Researcher: The target is a bacterial UBP-type domain-containing protein: MDLDGACTHINALGAVTRPKKLECEDCIKIGADWVHLRTCQTCGGTRCCDSSPNRHASRHAKSSGHPVVSSAEPGERWLYCYPDDNAAEY

The starting binder is a nanobody: EVQLVESGGGVVQPGRSLRLSCAASGFTIRLNFMSWVRQAPGKGLEWIGDIRIRGGLYYNPSLKSLVTISRDDSTNTLYLQMNSLRAEDTAIYYCAKKHINNDDLFSLWGKGTLVTVSS

Folding the sequences together gives this model.
Amino acid sequence: MDLDGACTHINALGAVTRPKKLECEDCIKIGADWVHLRTCQTCGGTRCCDSSPNRHASRHAKSSGHPVVSSAEPGERWLYCYPDDNAAEY
Amino acid sequence: EVQLVESGGGVVQPGRSLRLSCAASGFTIRLNFMSWVRQAPGKGLEWIGDIRIRGGLYYNPSLKSLVTISRDDSTNTLYLQMNSLRAEDTAIYYCAKKHINNDDLFSLWGKGTLVTVSS
Repeated sequence: MDLDGACTHINALGAVTRPKKLECEDCIKIGADWVHLRTCQTCGGTRCCDSSPNRHASRHAKSSGHPVVSSAEPGERWLYCYPDDNAAEY
Repeated sequence: EVQLVESGGGVVQPGRSLRLSCAASGFTIRLNFMSWVRQAPGKGLEWIGDIRIRGGLYYNPSLKSLVTISRDDSTNTLYLQMNSLRAEDTAIYYCAKKHINNDDLFSLWGKGTLVTVSS
């Protein structure tokens, strides 16, 4: 992609992966709640944001090394890169 | 240095309009989610609205008819236009840079500018 102000990790994406389901896959396993959702742009998993009690998306990014998430919230079209602390809208 | 500086506050009469400014330095406001937030005396923070990277505007529904957010990319400045001011609009008004991946966090705050609406 060629997004204004985006880091190389974000711009290395060919297309944005959409969530398969609007739920945190890790919260479901433990019966937990979430606030907002993020979809990993490497593996496609959808997990809860850092405002959520469990922060599964950032934990996944740290453990897997997968750098970029999209917002999975309706009407939101942005990407965030954890290593670079960088965001872009598409 | 990375900072936000609000200006344009002061004492105004009810029914008047006021435009607040927020000058950003050390980063580009066009490439960030930016917010206006206010705090009335003795009250908690009240979100006014956001302007996003592509210019999308999102407002607190209770304030939507009274406020307009805009920005000027050439001067790196965020604006809040407020109309038909009332005594209950007396507050310190802050601009803030939103931490995009953390909905409850702002990564940078201004010092605020006081607006007093007094008859």

How does it sit, numbering each chain sequentially rather than by an antibody scheme?

Modeller: None of these binders has been made or tested; structures and binding effects alike are predictions. In CDR3, Ile100 rests against target Trp78, Tyr80 and Ala87, while Asn101 hydrogen-bonds to target Arg38 and Tyr82. Binder Asn102 and Asp103 bond to target Ser51, with Asp103 also reaching target His36 and Arg38.

In CDR1, Arg30 forms a salt bridge with target Asp4, Leu31 meets target Gly5, and Phe33 lies against target Trp78 and Glu89. CDR2 residues Arg52, Ile53 and Arg54 gather around that same glutamate.

Researcher: Is the predicted effect of G56I on affinity positive, negative, or null?

Modeller: Negative. Gly56 in CDR2 has no stable contact with the target, and the isoleucine mutant cannot be placed reliably, so contacts do not explain the loss. The starting design stays.

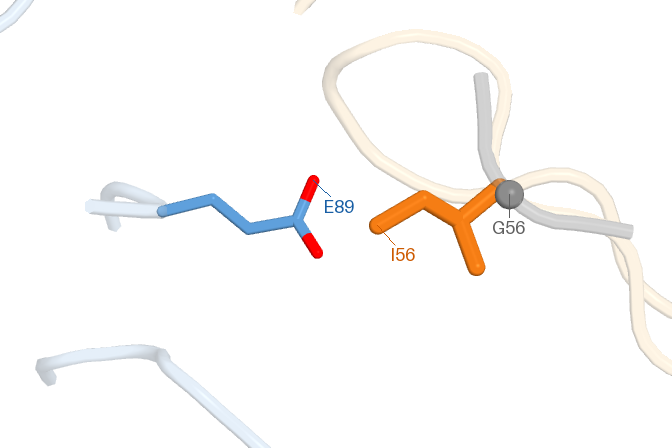
G56I near target Glu89, with the mutant laid onto the earlier pose, the old side chain gray, the new one orange and target residues blue. In every panel, a dashed line is a polar contact in that particular model; the text goes by what most predictions agree on, which may be fewer bonds.

Researcher: Would S107Q hurt the binder's grip?

Modeller: No, it is predicted to improve it. Ser107 in CDR3 has no regular partner, whereas the longer glutamine hydrogen-bonds to target Asp85. Binder His99 also settles against target Tyr80. The extra reach probably helps, and S107Q is kept.

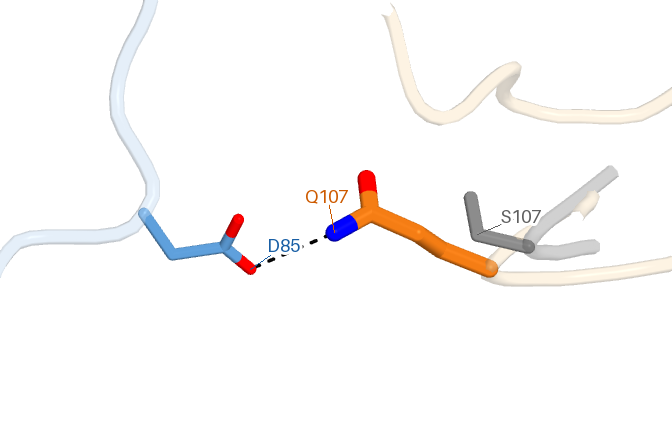
S107Q beside target Asp85.

Researcher: Does N101D leave binding intact?

Modeller: Yes, and predicted binding improves, so it is kept too. At this CDR3 position, the hydrogen bond to target Arg38 becomes a salt bridge and the bond to target Tyr82 remains. The aspartate also nestles against target Cys49 and makes backbone hydrogen bonds with target Asp50 and Ser51. These gains apparently outweigh the nearby negative charge of that Asp50 and the loss of CDR2 backbone bonds to target Glu89.

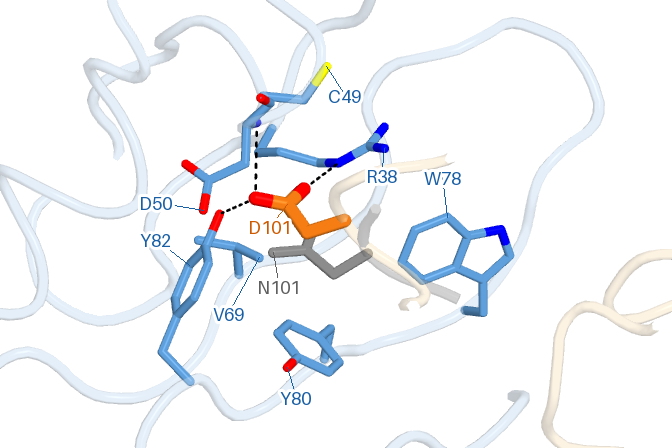
N101D among target Arg38, Cys49, Asp50, Tyr80 and Tyr82.

Researcher: If the I100P mutant were made, would it lose grip?

Modeller: Yes, its grip is expected to loosen greatly. Binder Ile100 lies against the rings of target Trp78 and Tyr80, and with proline no dependable pose emerges. Proline may both fit those rings poorly and distort CDR3.

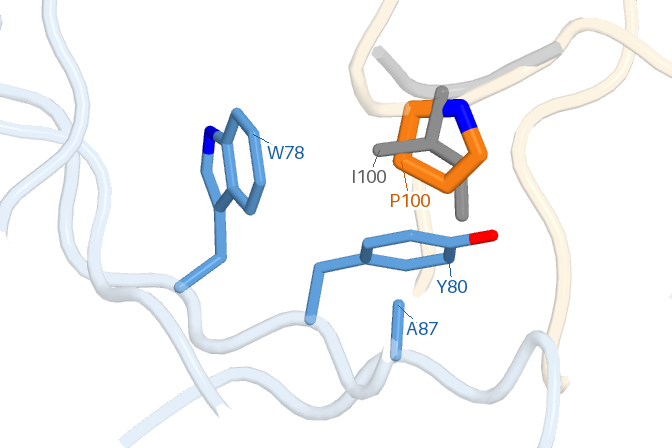
I100P with target Trp78, Tyr80 and Ala87.

Researcher: Rank L31Y against the best design so far: which binds more strongly?

Modeller: The best design so far, by prediction. Leu31 in CDR1 only grazes the target, while tyrosine presses against target Asp4 and Gly5 and hydrogen-bonds to the former. But binder Arg30 loses its salt bridge to target Glu89, and binder Ile53 leaves target Trp78. The larger ring may cost more elsewhere than it gains locally.

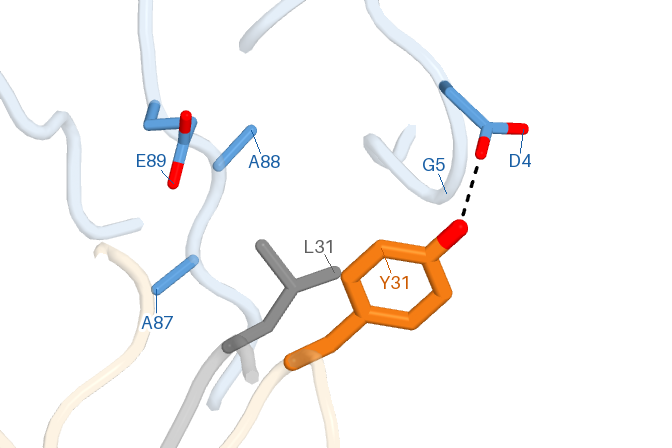
L31Y near target Asp4, Gly5 and Glu89.

Researcher: Is the effect of N102Y positive, negative, or null?

Modeller: Strongly negative for predicted affinity. Asn102 in CDR3 sits against target Asp50, and the tyrosine mutant has no convincing placement. An aromatic ring may be too bulky beside this target loop.

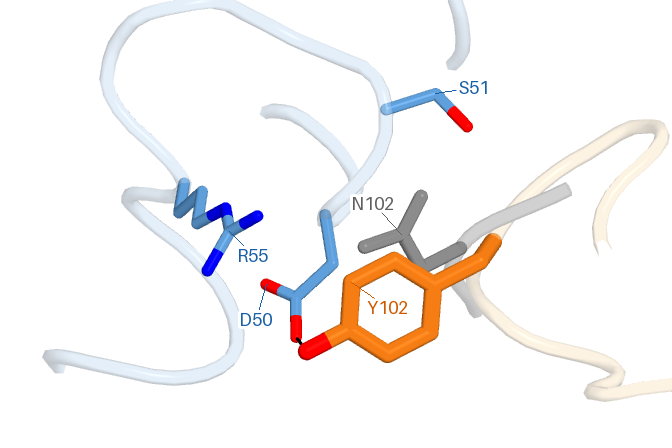
N102Y beside target Asp50, Ser51 and Arg55.

Researcher: Would D103S hurt the grip?

Modeller: Yes, modelled binding weakens sharply. Asp103 in CDR3 bonds through its backbone to target Ser51, and the mutant's pose is uncertain. Serine has the same backbone atoms, so that contact alone does not explain the drop.

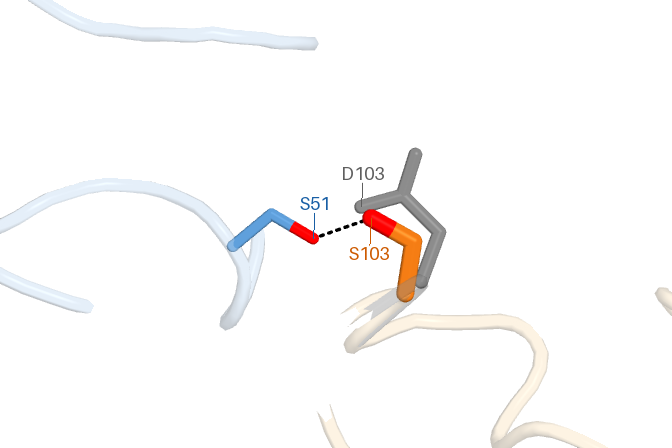
D103S next to target Ser51.

Researcher: Does I100T leave binding intact?

Modeller: No, it is predicted to impair binding. Threonine still touches target Trp78 and Tyr80, though binder Arg54 loses its bond to the backbone of target Tyr90. A smaller, more polar side chain probably covers the aromatic patch less well than isoleucine.

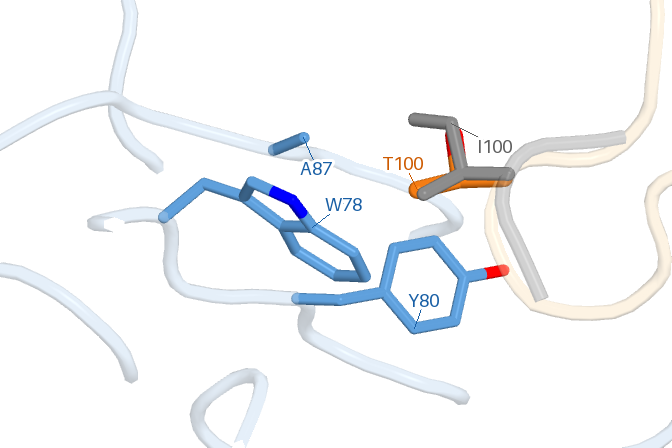
I100T with target Trp78, Tyr80 and Ala87.

Researcher: If the I53D mutant were made, would it lose grip?

Modeller: Yes, its computed grip loosens. Ile53 in CDR2 leans on target Trp78; aspartate gives that up and puts a negative charge near target Glu89. Binder Phe33 also leaves the tryptophan, and binder Arg30 parts from target Asp4. New contacts elsewhere seem unable to repay the lost hydrophobic packing.

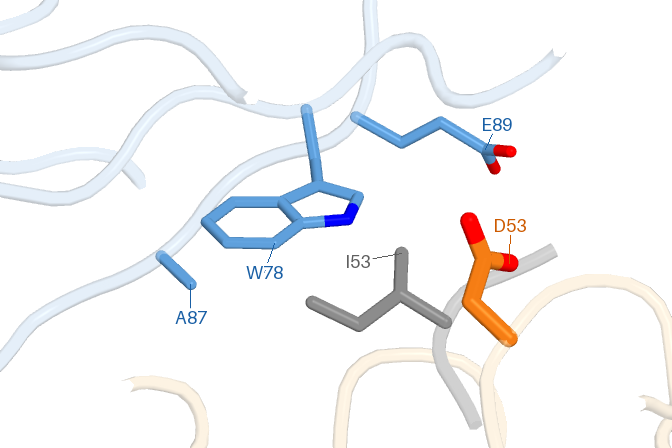
I53D near target Trp78, Ala87 and Glu89.

Researcher: Rank G56I against the best design so far, now carrying S107Q and N101D: which binds more strongly?

Modeller: The mutant is predicted to be far stronger, and G56I is kept. Where glycine offers no lasting contact, isoleucine rests against target Glu76. The same swap is unfavorable in the starting design, so the CDR3 changes may seat the binder in a way that lets this side chain reach the target.

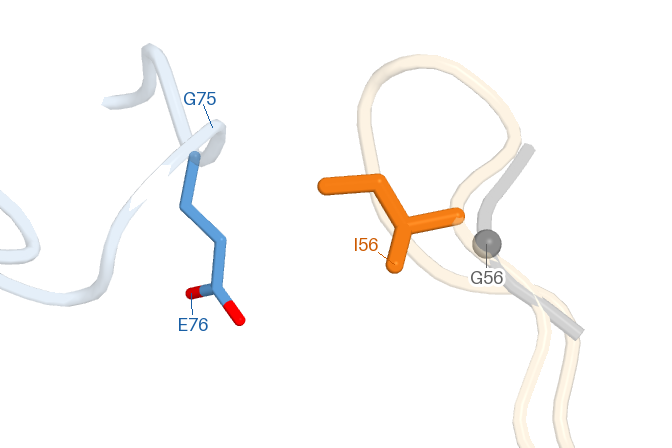
G56I beside target Gly75 and Glu76.

Researcher: Is the effect of H99I positive, negative, or null?

Modeller: Negative, with a large predicted loss of affinity. His99 in CDR3 now hydrogen-bonds to target Tyr80, and the mutant finds no reliable pose. Isoleucine's side chain cannot make that bond, which may account for the loss.

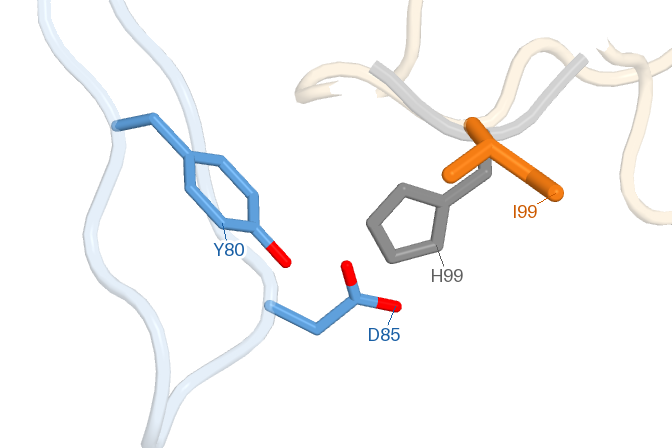
H99I with target Tyr80 and Asp85.

Researcher: Would R54I together with Y58R hurt the grip?

Modeller: No, binding is expected to hold about steady. In CDR2, Arg54 has a salt bridge to target Glu89 and a bond to the backbone of target Tyr90; isoleucine instead lies against target Glu76, Trp78 and Glu89. Binder Tyr58 hydrogen-bonds to target Glu76, whereas arginine merely brushes target His36. Gains and losses may cancel, but the swaps cannot be judged separately. Neither is kept.

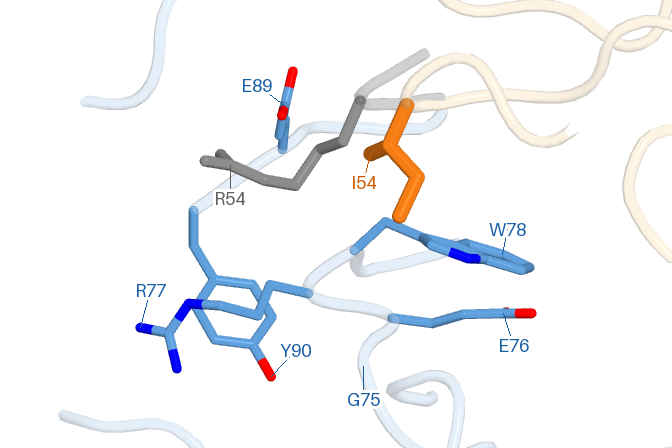
R54I among target Glu76, Arg77, Trp78, Glu89 and Tyr90.

Researcher: Does I53N leave binding intact?

Modeller: No, predicted binding is badly impaired. Binder Ile53 now fits against target Trp78 and Glu89, and the asparagine mutant cannot be positioned with confidence. A polar amide is probably a poor partner for the tryptophan ring.

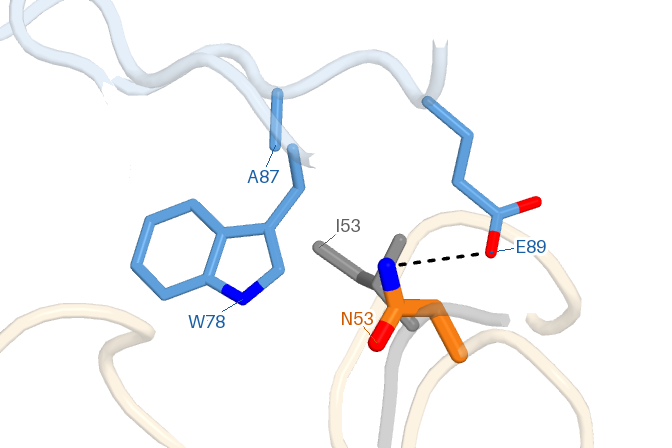
I53N near target Trp78, Ala87 and Glu89.

Researcher: If I53S were made instead, would it lose grip?

Modeller: Yes, the modelled grip loosens greatly, again without a trustworthy pose. Serine is small and polar, unlikely to replace isoleucine against target Trp78. Since neutral replacements suffer as well as aspartate, lost hydrophobic contact is a likelier common cause than charge repulsion.

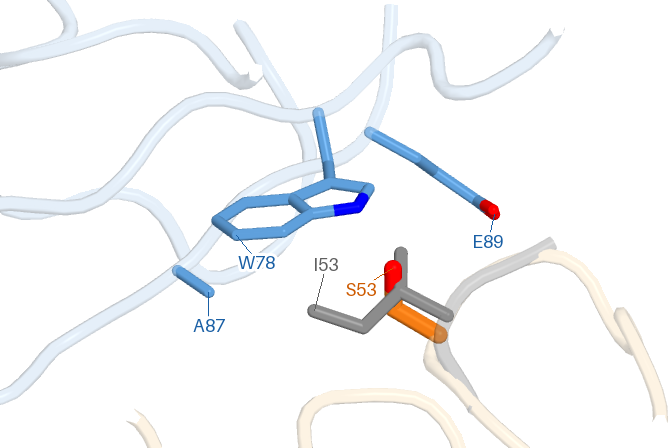
I53S, with the mutant laid onto the earlier pose, near target Trp78, Ala87 and Glu89.

Researcher: Rank D101Y against the best design so far: which binds more strongly?

Modeller: The best design so far, by a wide predicted margin. Binder Asp101 ties together target Arg38, Tyr82 and the loop from Cys49 to Ser51. The mutant has no clear pose; tyrosine removes the charge and probably crowds that network.

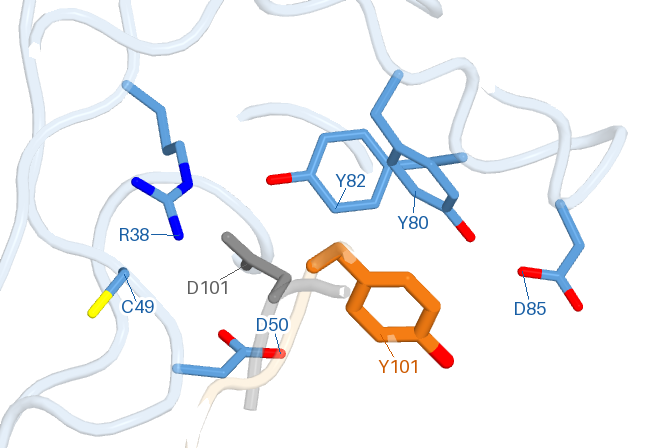
D101Y among target Arg38, Cys49, Asp50 and Tyr82.

Researcher: Is the effect of R52T positive, negative, or null?

Modeller: Strongly negative, the prediction says. Arg52 in CDR2 only skims target His36, and threonine makes no consistent contact, so direct contacts explain little. The effect may be indirect: binder Arg30, Phe33 and Arg54 lose their respective contacts with target Asp4, Trp78 and Arg77.

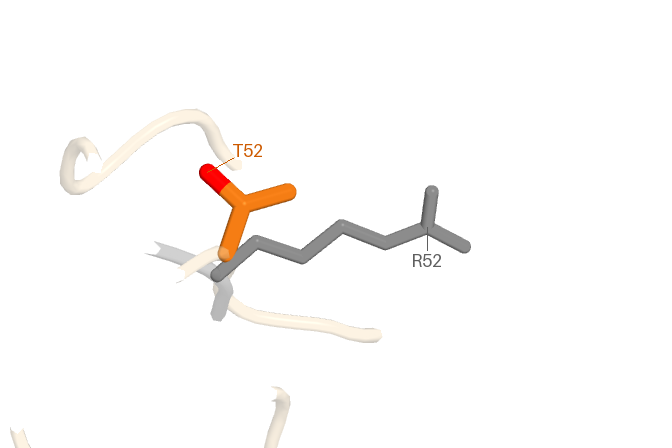
R52T, with the old binder laid onto the new pose and no target residue close enough to draw.

Researcher: Would I100R hurt the grip?

Modeller: Yes, it is predicted to weaken binding severely, and no credible pose remains. A long, charged arginine replaces the isoleucine lying on target Trp78 and Tyr80. Together with proline and threonine, this suggests that the patch favors isoleucine's branched, nonpolar shape.

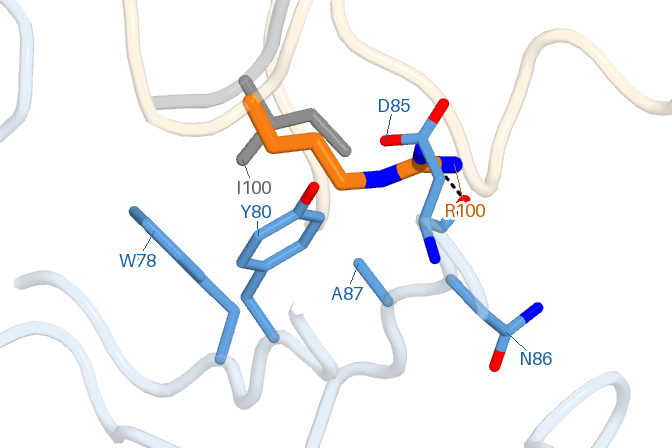
I100R with target Trp78, Tyr80, Asp85 and Ala87.

Researcher: Does D101W leave binding intact?

Modeller: No, computed binding falls steeply, and the pose is unresolved. Like tyrosine, tryptophan cannot replace aspartate's salt bridge to target Arg38 and is probably too large for the space beside target Cys49 and Tyr82.

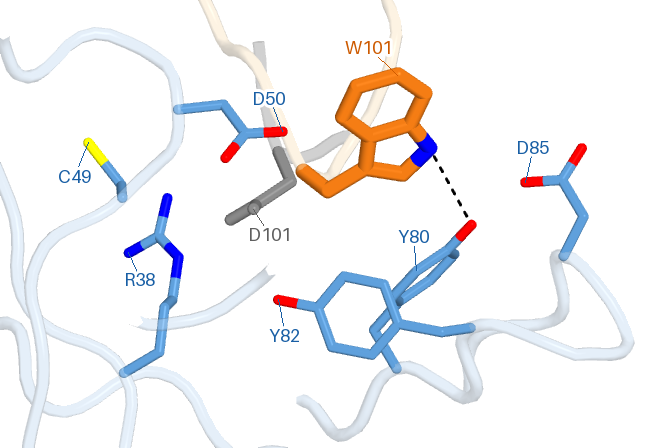
D101W among target Arg38, Cys49, Asp50 and Tyr82.

Researcher: If a mutant with both T28S and R54G were made, would it lose grip?

Modeller: No, its grip is predicted to tighten, and both swaps are kept. Position 28 in CDR1 has no steady partner before or after. Glycine at binder position 54 gives up arginine's contacts with target Arg77 and Tyr90 and its salt bridge to target Glu89, which it only grazes. Binder Leu31 gains contact with target Ala88. Glycine might let CDR2 relax, but the contacts do not clearly explain the gain, and neither swap can take the credit alone.

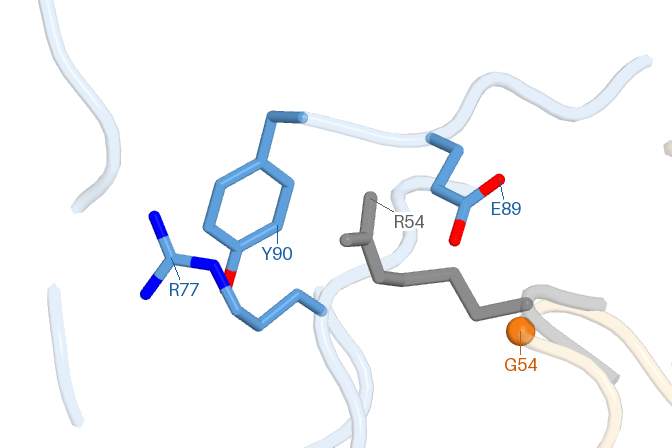
R54G near target Arg77, Glu89 and Tyr90.

Researcher: Which design ranks best overall?

Modeller: The one carrying T28S, R54G, G56I, N101D and S107Q, which has a confidently modelled interface and is predicted to bind far better than the start: EVQLVESGGGVVQPGRSLRLSCAASGFSIRLNFMSWVRQAPGKGLEWIGDIRIGGILYYNPSLKSLVTISRDDSTNTLYLQMNSLRAEDTAIYYCAKKHIDNDDLFQLWGKGTLVTVSS

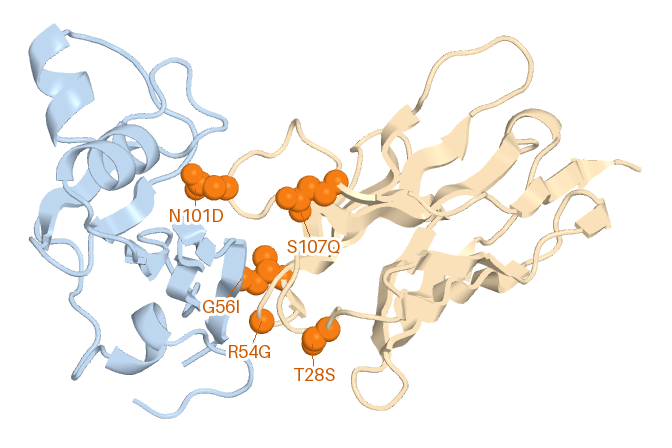
The whole final complex, with the target pale blue, the binder pale orange and side chains that differ from the start as orange spheres.

Researcher: What does this target want from a binder?

Modeller: The predictions favor hydrophobic cover for its aromatic patch: binder Ile100 on target Trp78 and Tyr80, with binder Ile53 and Phe33 also against the tryptophan. Beside that patch they favor a small acidic residue, binder Asp101, paired with target Arg38 and bonded to target Tyr82 and the neighboring loop backbone.

Around this core, they favor hydrogen bonds from binder His99 to target Tyr80 and from binder Gln107 to target Asp85. Binder Asn102 and Asp103 hold the target's Asp50 and Ser51, and binder Arg30 bridges target Asp4 and Glu89. Binder Ile56 against target Glu76 is favored once Asp101 and Gln107 are present.

In the binder, the predictions argue against polar residues at 53, proline, threonine or arginine at 100, isoleucine at 99, and large aromatics at 31, 101 or 102. They also favor keeping Arg52 and Asp103, which appear to matter more than their sparse contacts suggest.